A binder for this site on an ATP-binding protein from Actinomycetes has two kinds of chemistry to satisfy at once. The target's helices expose aromatic and aliphatic side chains with acids and arginines scattered among them, so covering the greasy surface also means pairing the nearby charges or leaving them access to water.

The target sequence: MSTETTFEVAATPDSLDEVQDRFAAWWDGLGIDDVRLRFALETALAEVAANIVEHTVRADRGTGRRYSVRLEATDRALTAVLTDNGMPVDIDLSAVTMADVEQESGRGLALAIAALDRLEHRHEPGHNVWTLACDR

The starting design, a 76-residue helical minibinder: MTPAQRQRRKREVADAPKELLHNLDPDLPPEVLARLDDVDKAEDAFVDILEKYFPALSPRSIATLRRRMRELVAMP

Modelled complex:
């Protein structure tokens, strides 16, 4: 049983379907029969991945930029960790609401926050790390 | 799948999108969320709710959510 998978994709709109396909394959391999967890994590993953792509395109860095996705299931949680190689994103996740954000990507983050038990973001020189978690 | 498992699956299908909508707007009327109980119409109802109550959502986000809902409803 593969409880962990890691893959890397181009930070382009075309990669969003690949992320979804890779998630589905990983999910099917787990044998988990919890549709709520799948809906929540898959929705949030799609929105955070789209946020990475939009931020990369907006910074005029679409060509050649990539991000990695690590999916992991434990007996306590399902986790997705996304790491990009783009510019630092300065986001206060506590201030993200559907009504208060200006951009479409911020509204996607509000969806991710609404779906997840935890959403964390950390920026470092040369990359951002997004951690998504749903408790089992 | 047993009949009992099928009924639990139907209830679980509606619970996930209802929870998301509630977390986005805790003041949504119960009758709006109840539209999701009809599995045959749940995908279209979900999209209609998103478009009506969350018009700031992008077409991409709505399309993604429709796809997730469609897959959820179609699960064996």
């Amino acid at each position: 049983m593969s409880t962990e998978t890691t893959f890397e994709v181009a930070a382009t709109p075309d990669s969003l379907d690949e992320v979804q396909d890779r998630f589905a394959a990983w999910w099917d391999g787990l044998g988990i029969d919890d549709v709520r967890l799948r809906f929540a994590l898959e929705t949030a993953l799609a929105e955070v991945a789209a946020n990475i792509v939009e931020h990369t395109v907006r910074a005029d860095r679409g060509t050649g930029r990539r991000y990695s996705v690590r999916l992991e299931a434990t007996d306590r949680a399902l986790t997705a960790v996304l790491t990009d190689n783009g510019m630092p994103v300065d986001i206060d996740l506590s201030a993200v609401t559907m009504a208060d954000v200006e951009q479409e990507s911020g509204r996607g983050l509000a969806l991710a926050i609404a779906a997840l038990d935890r959403l964390e973001h950390r920026h470092e020189p040369g990359h951002n790390v997004w951690t998504l978690a749903c408790d089992r | 799948m047993t009949p009992a498992q099928r009924q639990r699956r139907k209830r679980e299908v509606a619970d996930a999108p209802k929870e998301l909508l509630h977390n986005l707007d805790p003041d949504l009327p119960p009758e709006v969320l109840a539209r999701l109980d009809d599995v045959d119409k749940a995908e279209d109802a979900f999209v209609d709710i998103l478009e009506k109550y969350f018009p700031a959502l992008s077409p991409r986000s709505i399309a993604t959510l429709r796809r997730r809902m469609r897959e959820l409803v179609a699960m064996p």

All structures and binding outcomes here are computed predictions, not measurements. Target residues are always labelled as such, and all others belong to the binder.

At the start, helix 1 runs from target D33 and V35, past target F39, to target L111 and A114. Helix 4 sets L65 and L72 against the same nonpolar stretch and reaches target Q20, E42 and E47 with polar side chains. Each round edits the working design, the best one so far.

Round 1 is R8K+E71Y. R8 in helix 1 grazes target D33, and E71 in helix 4 sits near the like charge of target E42. Against the target, the variant is predicted to perform far worse than the working design. Neither new side chain finds a steady partner. Removing a repulsion might be expected to help, so the contacts do not explain the loss.

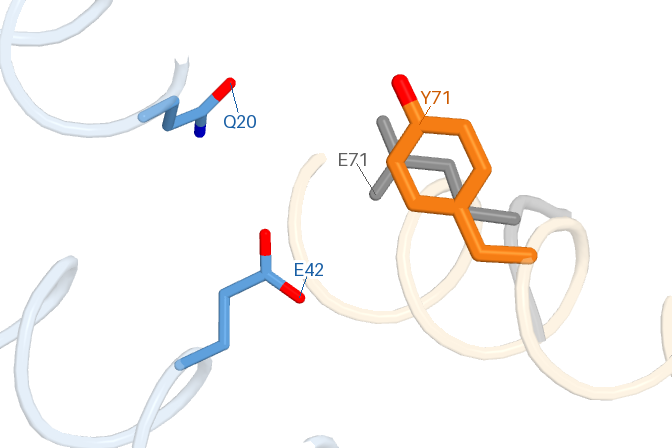
E71Y near target Q20 and E42, with the old side chain gray, the new one orange and target residues blue. Here and below, any dashes link polar atoms that lie close in one sampled model; only those that persist from model to model count as bonds in the text.

Round 2 is R8H+E12V+L24M, all in helix 1. R8 brushes target D33, E12 rests on target V35, and L24 lies against target L111 and A114. The predicted effect on binding: unfavorable. H8 has no steady contact, V12 keeps target V35, and M24 trades target A114 for target M98, while L65 loses target T43. Altered packing may be the cost, though no edit is isolated.

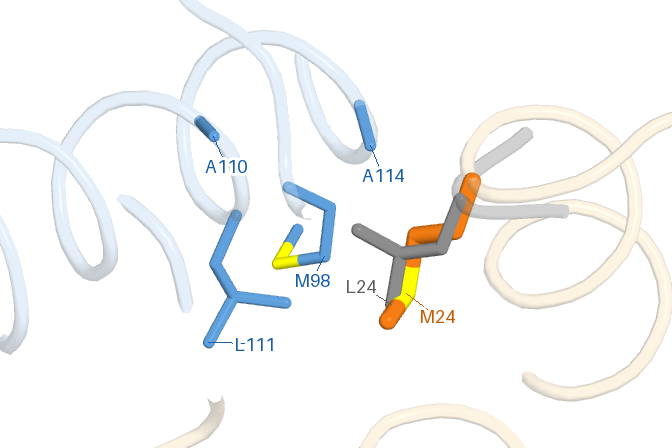
L24M among target M98, A110, L111 and A114.

Round 3 puts S61T+R67F+R68L into helix 4. S61 hydrogen bonds to target E47 and both arginines to target Q20, with R68 also lying on target F39 and pairing with target E42. My guess from the prediction is that these edits greatly weaken binding. The variant cannot be placed on the target with confidence, perhaps because several polar links are disturbed together.

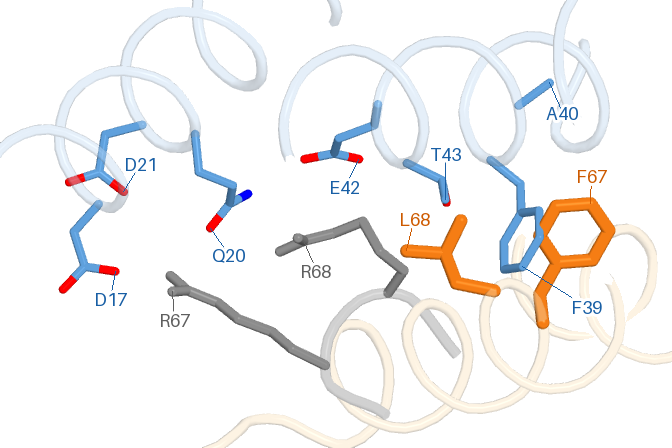
R68L and R67F, overlaid on the earlier pose, with target D17, Q20, D21, F39, A40, E42 and T43.

Round 4 is A56Y+R60E+T64L. The backbone of loop residue A56 hydrogen bonds to target R107. In helix 4, R60 forms a salt bridge with target E47, and T64 skims target A46 and E47. The thing to know about this set is that it weakens the modelled interaction. Y56 moves to target M98 and V101, L64 settles on target A46 and E47, and E60 has no partner. The added packing probably fails to repay two lost polar links.

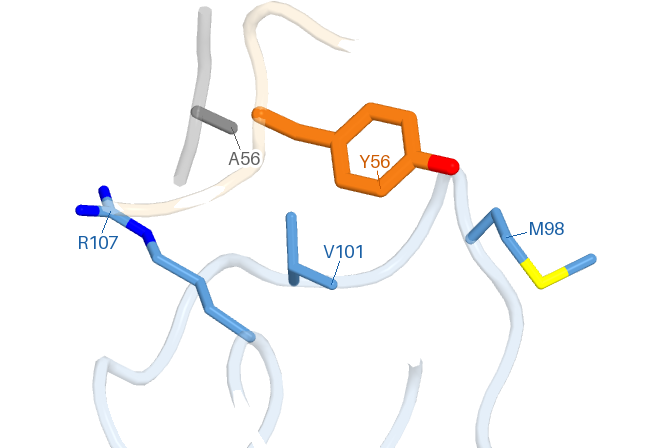
A56Y with target M98, V101 and R107.

Round 5 is A56G+T64N, again changing the alanine at target R107 and the threonine beside target A46 and E47. Against the target, this variant is predicted to perform far better than the working design. G56 only brushes target R107, and N64 only brushes target Q20. R68 gains target T43 but loses its salt bridge to target E42, and E12 loosens from target V35. These contacts do not explain the gain, although glycine may let the loop seat helix 4 differently. Both edits are carried forward.

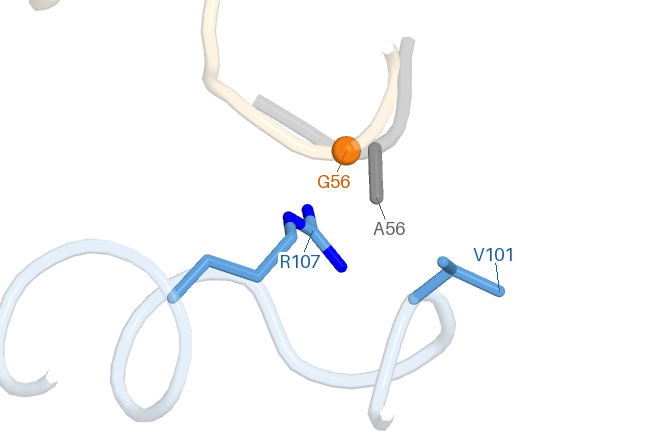
A56G beside target V101 and R107.

Round 6 is E19R+F46W+L72S. E19 in helix 1 pairs with target R36, F46 in helix 3 touches target F39, and L72 covers target V35 and F39. The computed verdict: strongly unfavorable. No reliable placement emerges. Plausible causes include an arginine facing another arginine, a bulkier ring, and a small polar residue where leucine covered nonpolar surface.

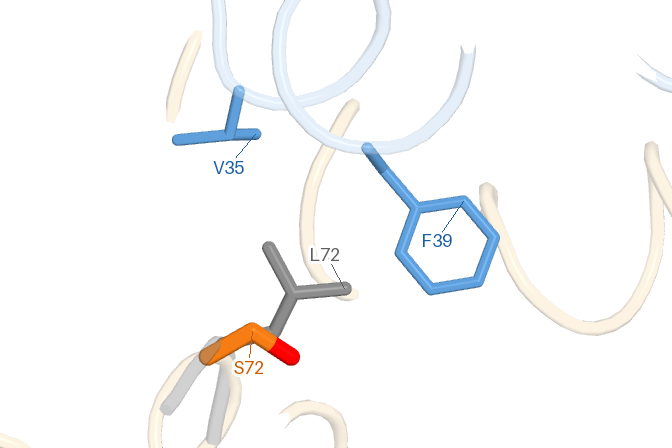
L72S, overlaid on the earlier pose, with target V35 and F39.

Round 7 is N64H+L72V. N64 is just within reach of target Q20, and L72 spans target V35 and F39. My reading of the prediction is that the pair weakens binding. H64 grazes target A46, and V72 reaches only target V35. R68 swaps target T43 for its old salt bridge, while R9 loses its bridge to target D33. Valine, like serine, may be too short to reach the target's aromatic ring.

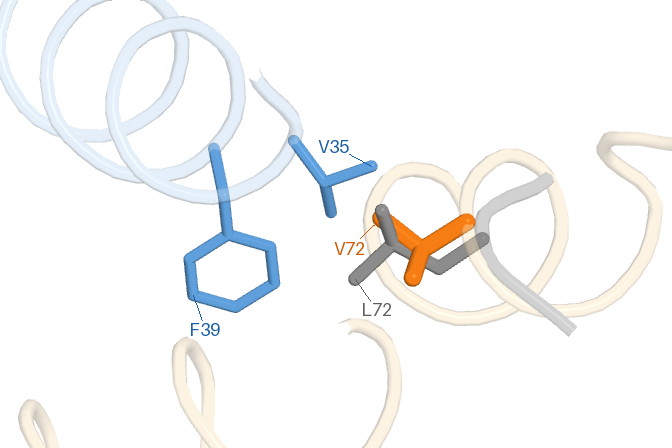
L72V against target V35 and F39.

Round 8 is E12W+G56Y+S61R. E12 and G56 lightly touch target V35 and R107, respectively, and S61 hydrogen bonds to target E47. What matters about this set is that it sharply weakens the predicted interaction. The binder's position becomes uncertain. All three side chains grow considerably, so crowding is a reasonable suspicion, even though arginine could in principle pair with target E47.

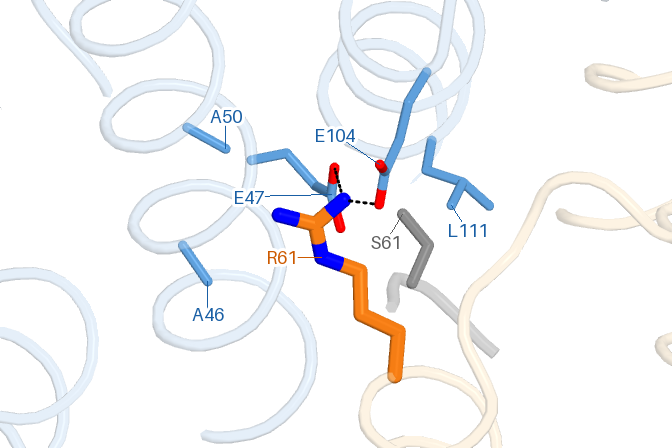
S61R with target A46, E47, A50, E104 and L111.

Round 9 is L24Y+N64A+R67H. L24 sits on target L111 and A114, N64 grazes target Q20, and R67 bonds to target Q20 and E42. The variant is expected to perform far worse against the target than the working design. It has no dependable bound arrangement. Tyrosine may fit the leucine's spot poorly, and histidine lacks arginine's reach and steady charge.

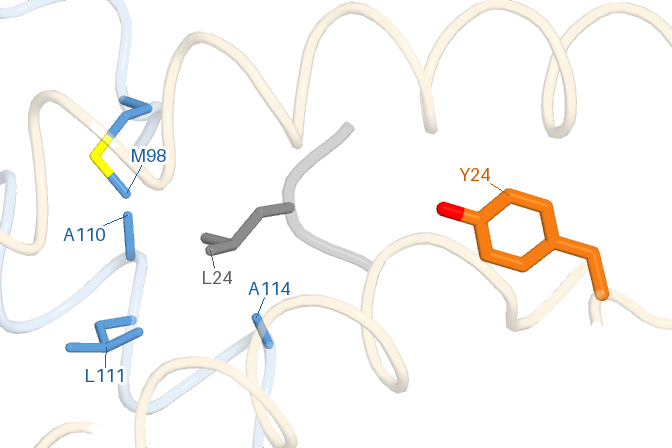
L24Y, overlaid on the earlier pose, with target M98, A110, L111 and A114.

Round 10 is E12H+L20K+R60I. E12 skims target V35, L20 in helix 1 nestles among target F39, L111, A114 and A115, and R60 now leans on target L16. The predicted effect: strongly unfavorable. The complex is too uncertain to read contacts from. I suspect L20K most, since burying a charge among nonpolar groups is costly, but the edits are not separated.

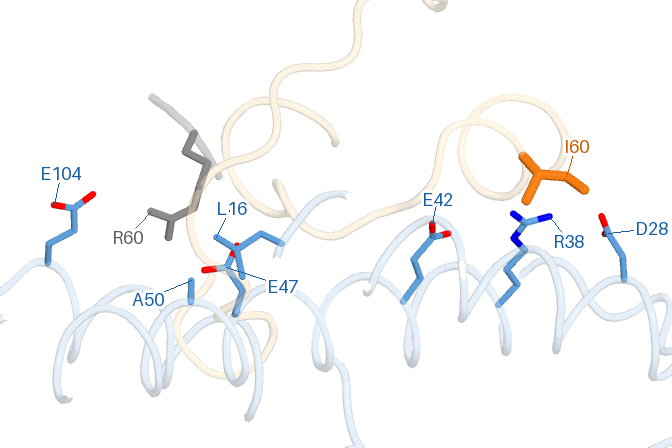
R60I, overlaid on the earlier pose, with target L16, D28, R38, E42, E47, A50 and E104.

Round 11 is R9Y+A16W in helix 1. R9 pairs with target D33, and A16 lies against target R36 and F39. Going by the prediction, my guess is that the pair greatly weakens binding. Y9 holds nothing steadily. W16 keeps the alanine's partners and adds target A40, but L20 and F46 both lose target F39. The large ring may wedge the surfaces apart, compounding the lost salt bridge.

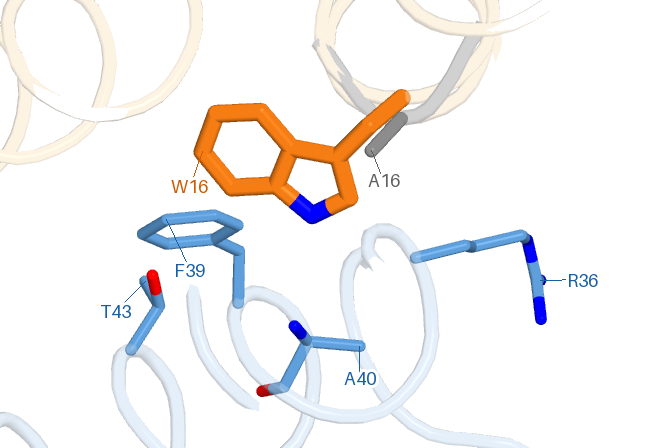
A16W with target R36, F39, A40 and T43.

Round 12 is G56A+N64T+R68L. G56 and N64 make glancing contact with target R107 and Q20, respectively, and R68 lies across target F39, E42 and T43. The thing to know here is that the modelled interaction weakens. A56 regains its backbone bond to target R107, T64 grazes target A46, and L68 keeps the arginine's partners. Undoing round 5 is therefore a likelier cause than the leucine.

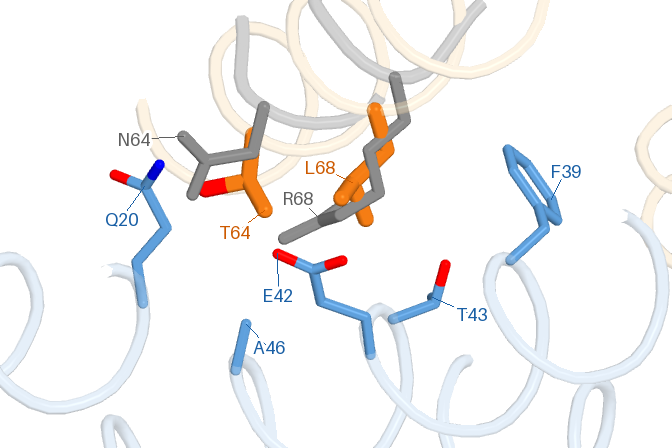
R68L and N64T with target Q20, F39, E42, T43 and A46.

Round 13 is L20S+R68K. L20 occupies the patch formed by target F39, L111, A114 and A115, while R68 covers target F39, E42 and T43. Against the target, the variant is computed to perform far worse than the working design. It finds no convincing placement. Lysine preserves the charge at 68, so suspicion again falls on a polar residue at 20.

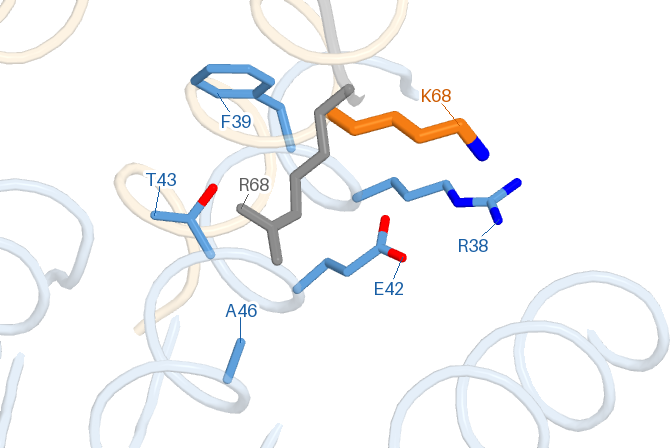
R68K, overlaid on the earlier pose, with target R38, F39, E42, T43 and A46.

Round 14 is F46V+Y53H+R68I. In helix 3, F46 touches target F39 and Y53 has no steady target contact, while R68 rests on target F39, E42 and T43. The predicted effect on binding: strongly favorable. I68 keeps those partners, and neither V46 nor H53 holds the target. P55 gains a backbone hydrogen bond to target R107, E12 returns to target V35, and E19 nears the like charge of target D117. A16, L65 and M75 lose target R36, T43 and V35, respectively. Isoleucine may supply the same packing with less flexibility than arginine, though the helix 3 edits could also reshape the binder. All three are carried forward.

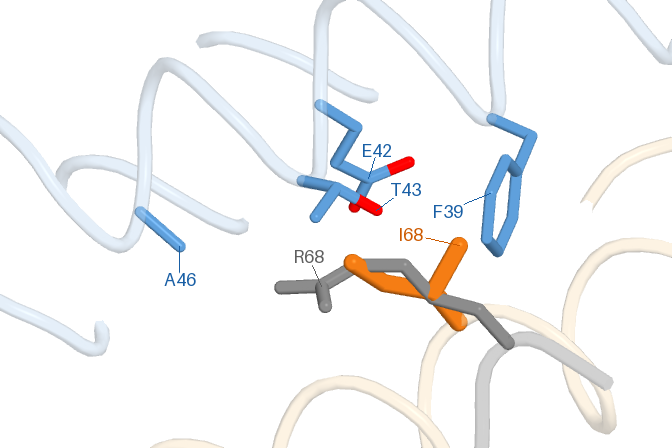
R68I against target F39, E42, T43 and A46.

Round 15 is V13L+F54D. V13 in helix 1 brushes target V35, and loop residue F54 lies on target M98. My expectation is that the pair greatly weakens binding. No trustworthy pose results. Aspartate is a poor partner for methionine, and losing the ring might also unsettle the loop, but the larger L13 cannot be excluded.

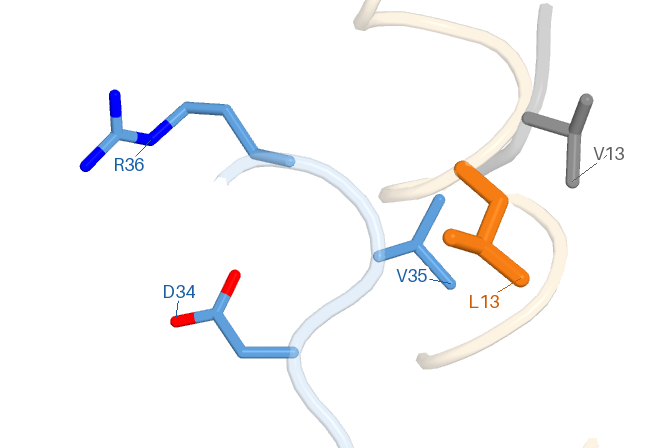
V13L, overlaid on the earlier pose, with target D34, V35 and R36.

Round 16 is E12K+A16M+I68A. E12 touches target V35, A16 meets target F39, and I68 covers target F39, E42 and T43. The point about this set is that it weakens the predicted interaction. K12 loses contact, M16 adds target R36, and A68 retains only target F39. S58 and R60 gain polar links, but R9 leaves target D33 and V35, and P17 leaves target F39. Thinner packing at 68 and a displaced helix 1 probably outweigh the gains.

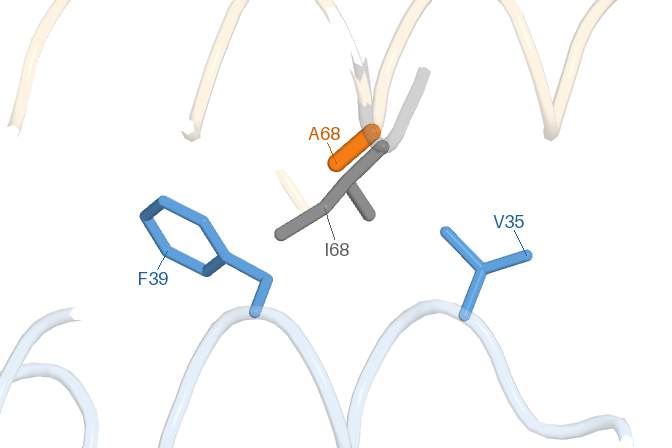
I68A with target V35 and F39, the old binder overlaid on the new pose.

Round 17 is E19A+D25N+D48E. E19 pairs with target R36 but also sits near target D117, while D25 in a loop and D48 in helix 3 have no steady target partners. The variant is predicted to perform on par with the working design, which stays unchanged. A19 just reaches target A114, and N25 and E48 remain unengaged. Losing an attraction and a repulsion together may roughly cancel.

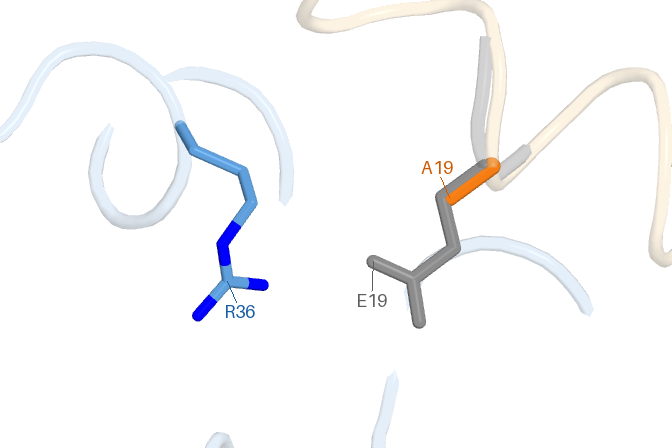
E19A beside target R36.

Round 18 is L24F+E71L. L24 contacts target M98, L111 and A114, and E71 now forms a salt bridge with target R38 while staying near target E42. The computed verdict: strongly unfavorable. The bound position is unresolved. As with tyrosine, a ring at 24 may be too bulky, and leucine at 71 cannot replace the salt bridge.

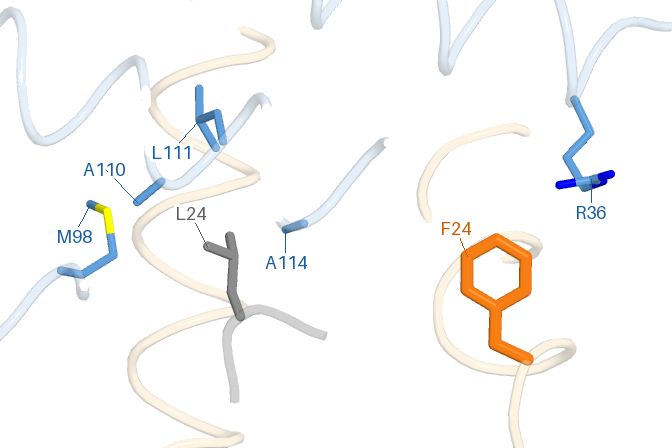
L24F, overlaid on the earlier pose, with target R36, M98, A110, L111 and A114.

The best design overall comes from round 14 and carries F46V+Y53H+A56G+T64N+R68I. Its interface is modelled with confidence, and it is predicted to bind far better than the start.

Its sequence: MTPAQRQRRKREVADAPKELLHNLDPDLPPEVLARLDDVDKAEDAVVDILEKHFPGLSPRSIANLRRIMRELVAMP

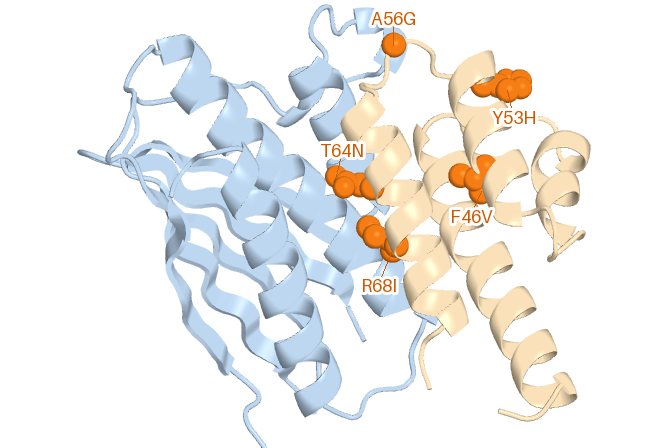
The final complex, with the target pale blue, the binder pale orange and side chains that differ from the start as orange spheres.

The predictions favor a binder that surrounds target F39 with nonpolar side chains: A16, P17, L20, L65, I68, M69 and L72. Because the edits come in groups, preferences at single positions are inferences. Position 16 appears to want a small residue, and position 72 the reach of leucine. Position 68 needs no positive charge, and the best design has isoleucine there. Leucines at 20 and 24, with F54 and L57, extend the cover over target M98, L111 and A114, while glycine at 56 and asparagine at 64 are favored as a pair.

Around that core, the favored design keeps R9 with target D33, S61 with target E47, R67 with target E42 and E71 with target R38, whereas the salt bridge from E19 looks dispensable. The predictions argue against polar residues at 20 or 54, aromatic rings at 24 or 56, bulk at 16, and cutting back to alanine at 68 or to valine or serine at 72.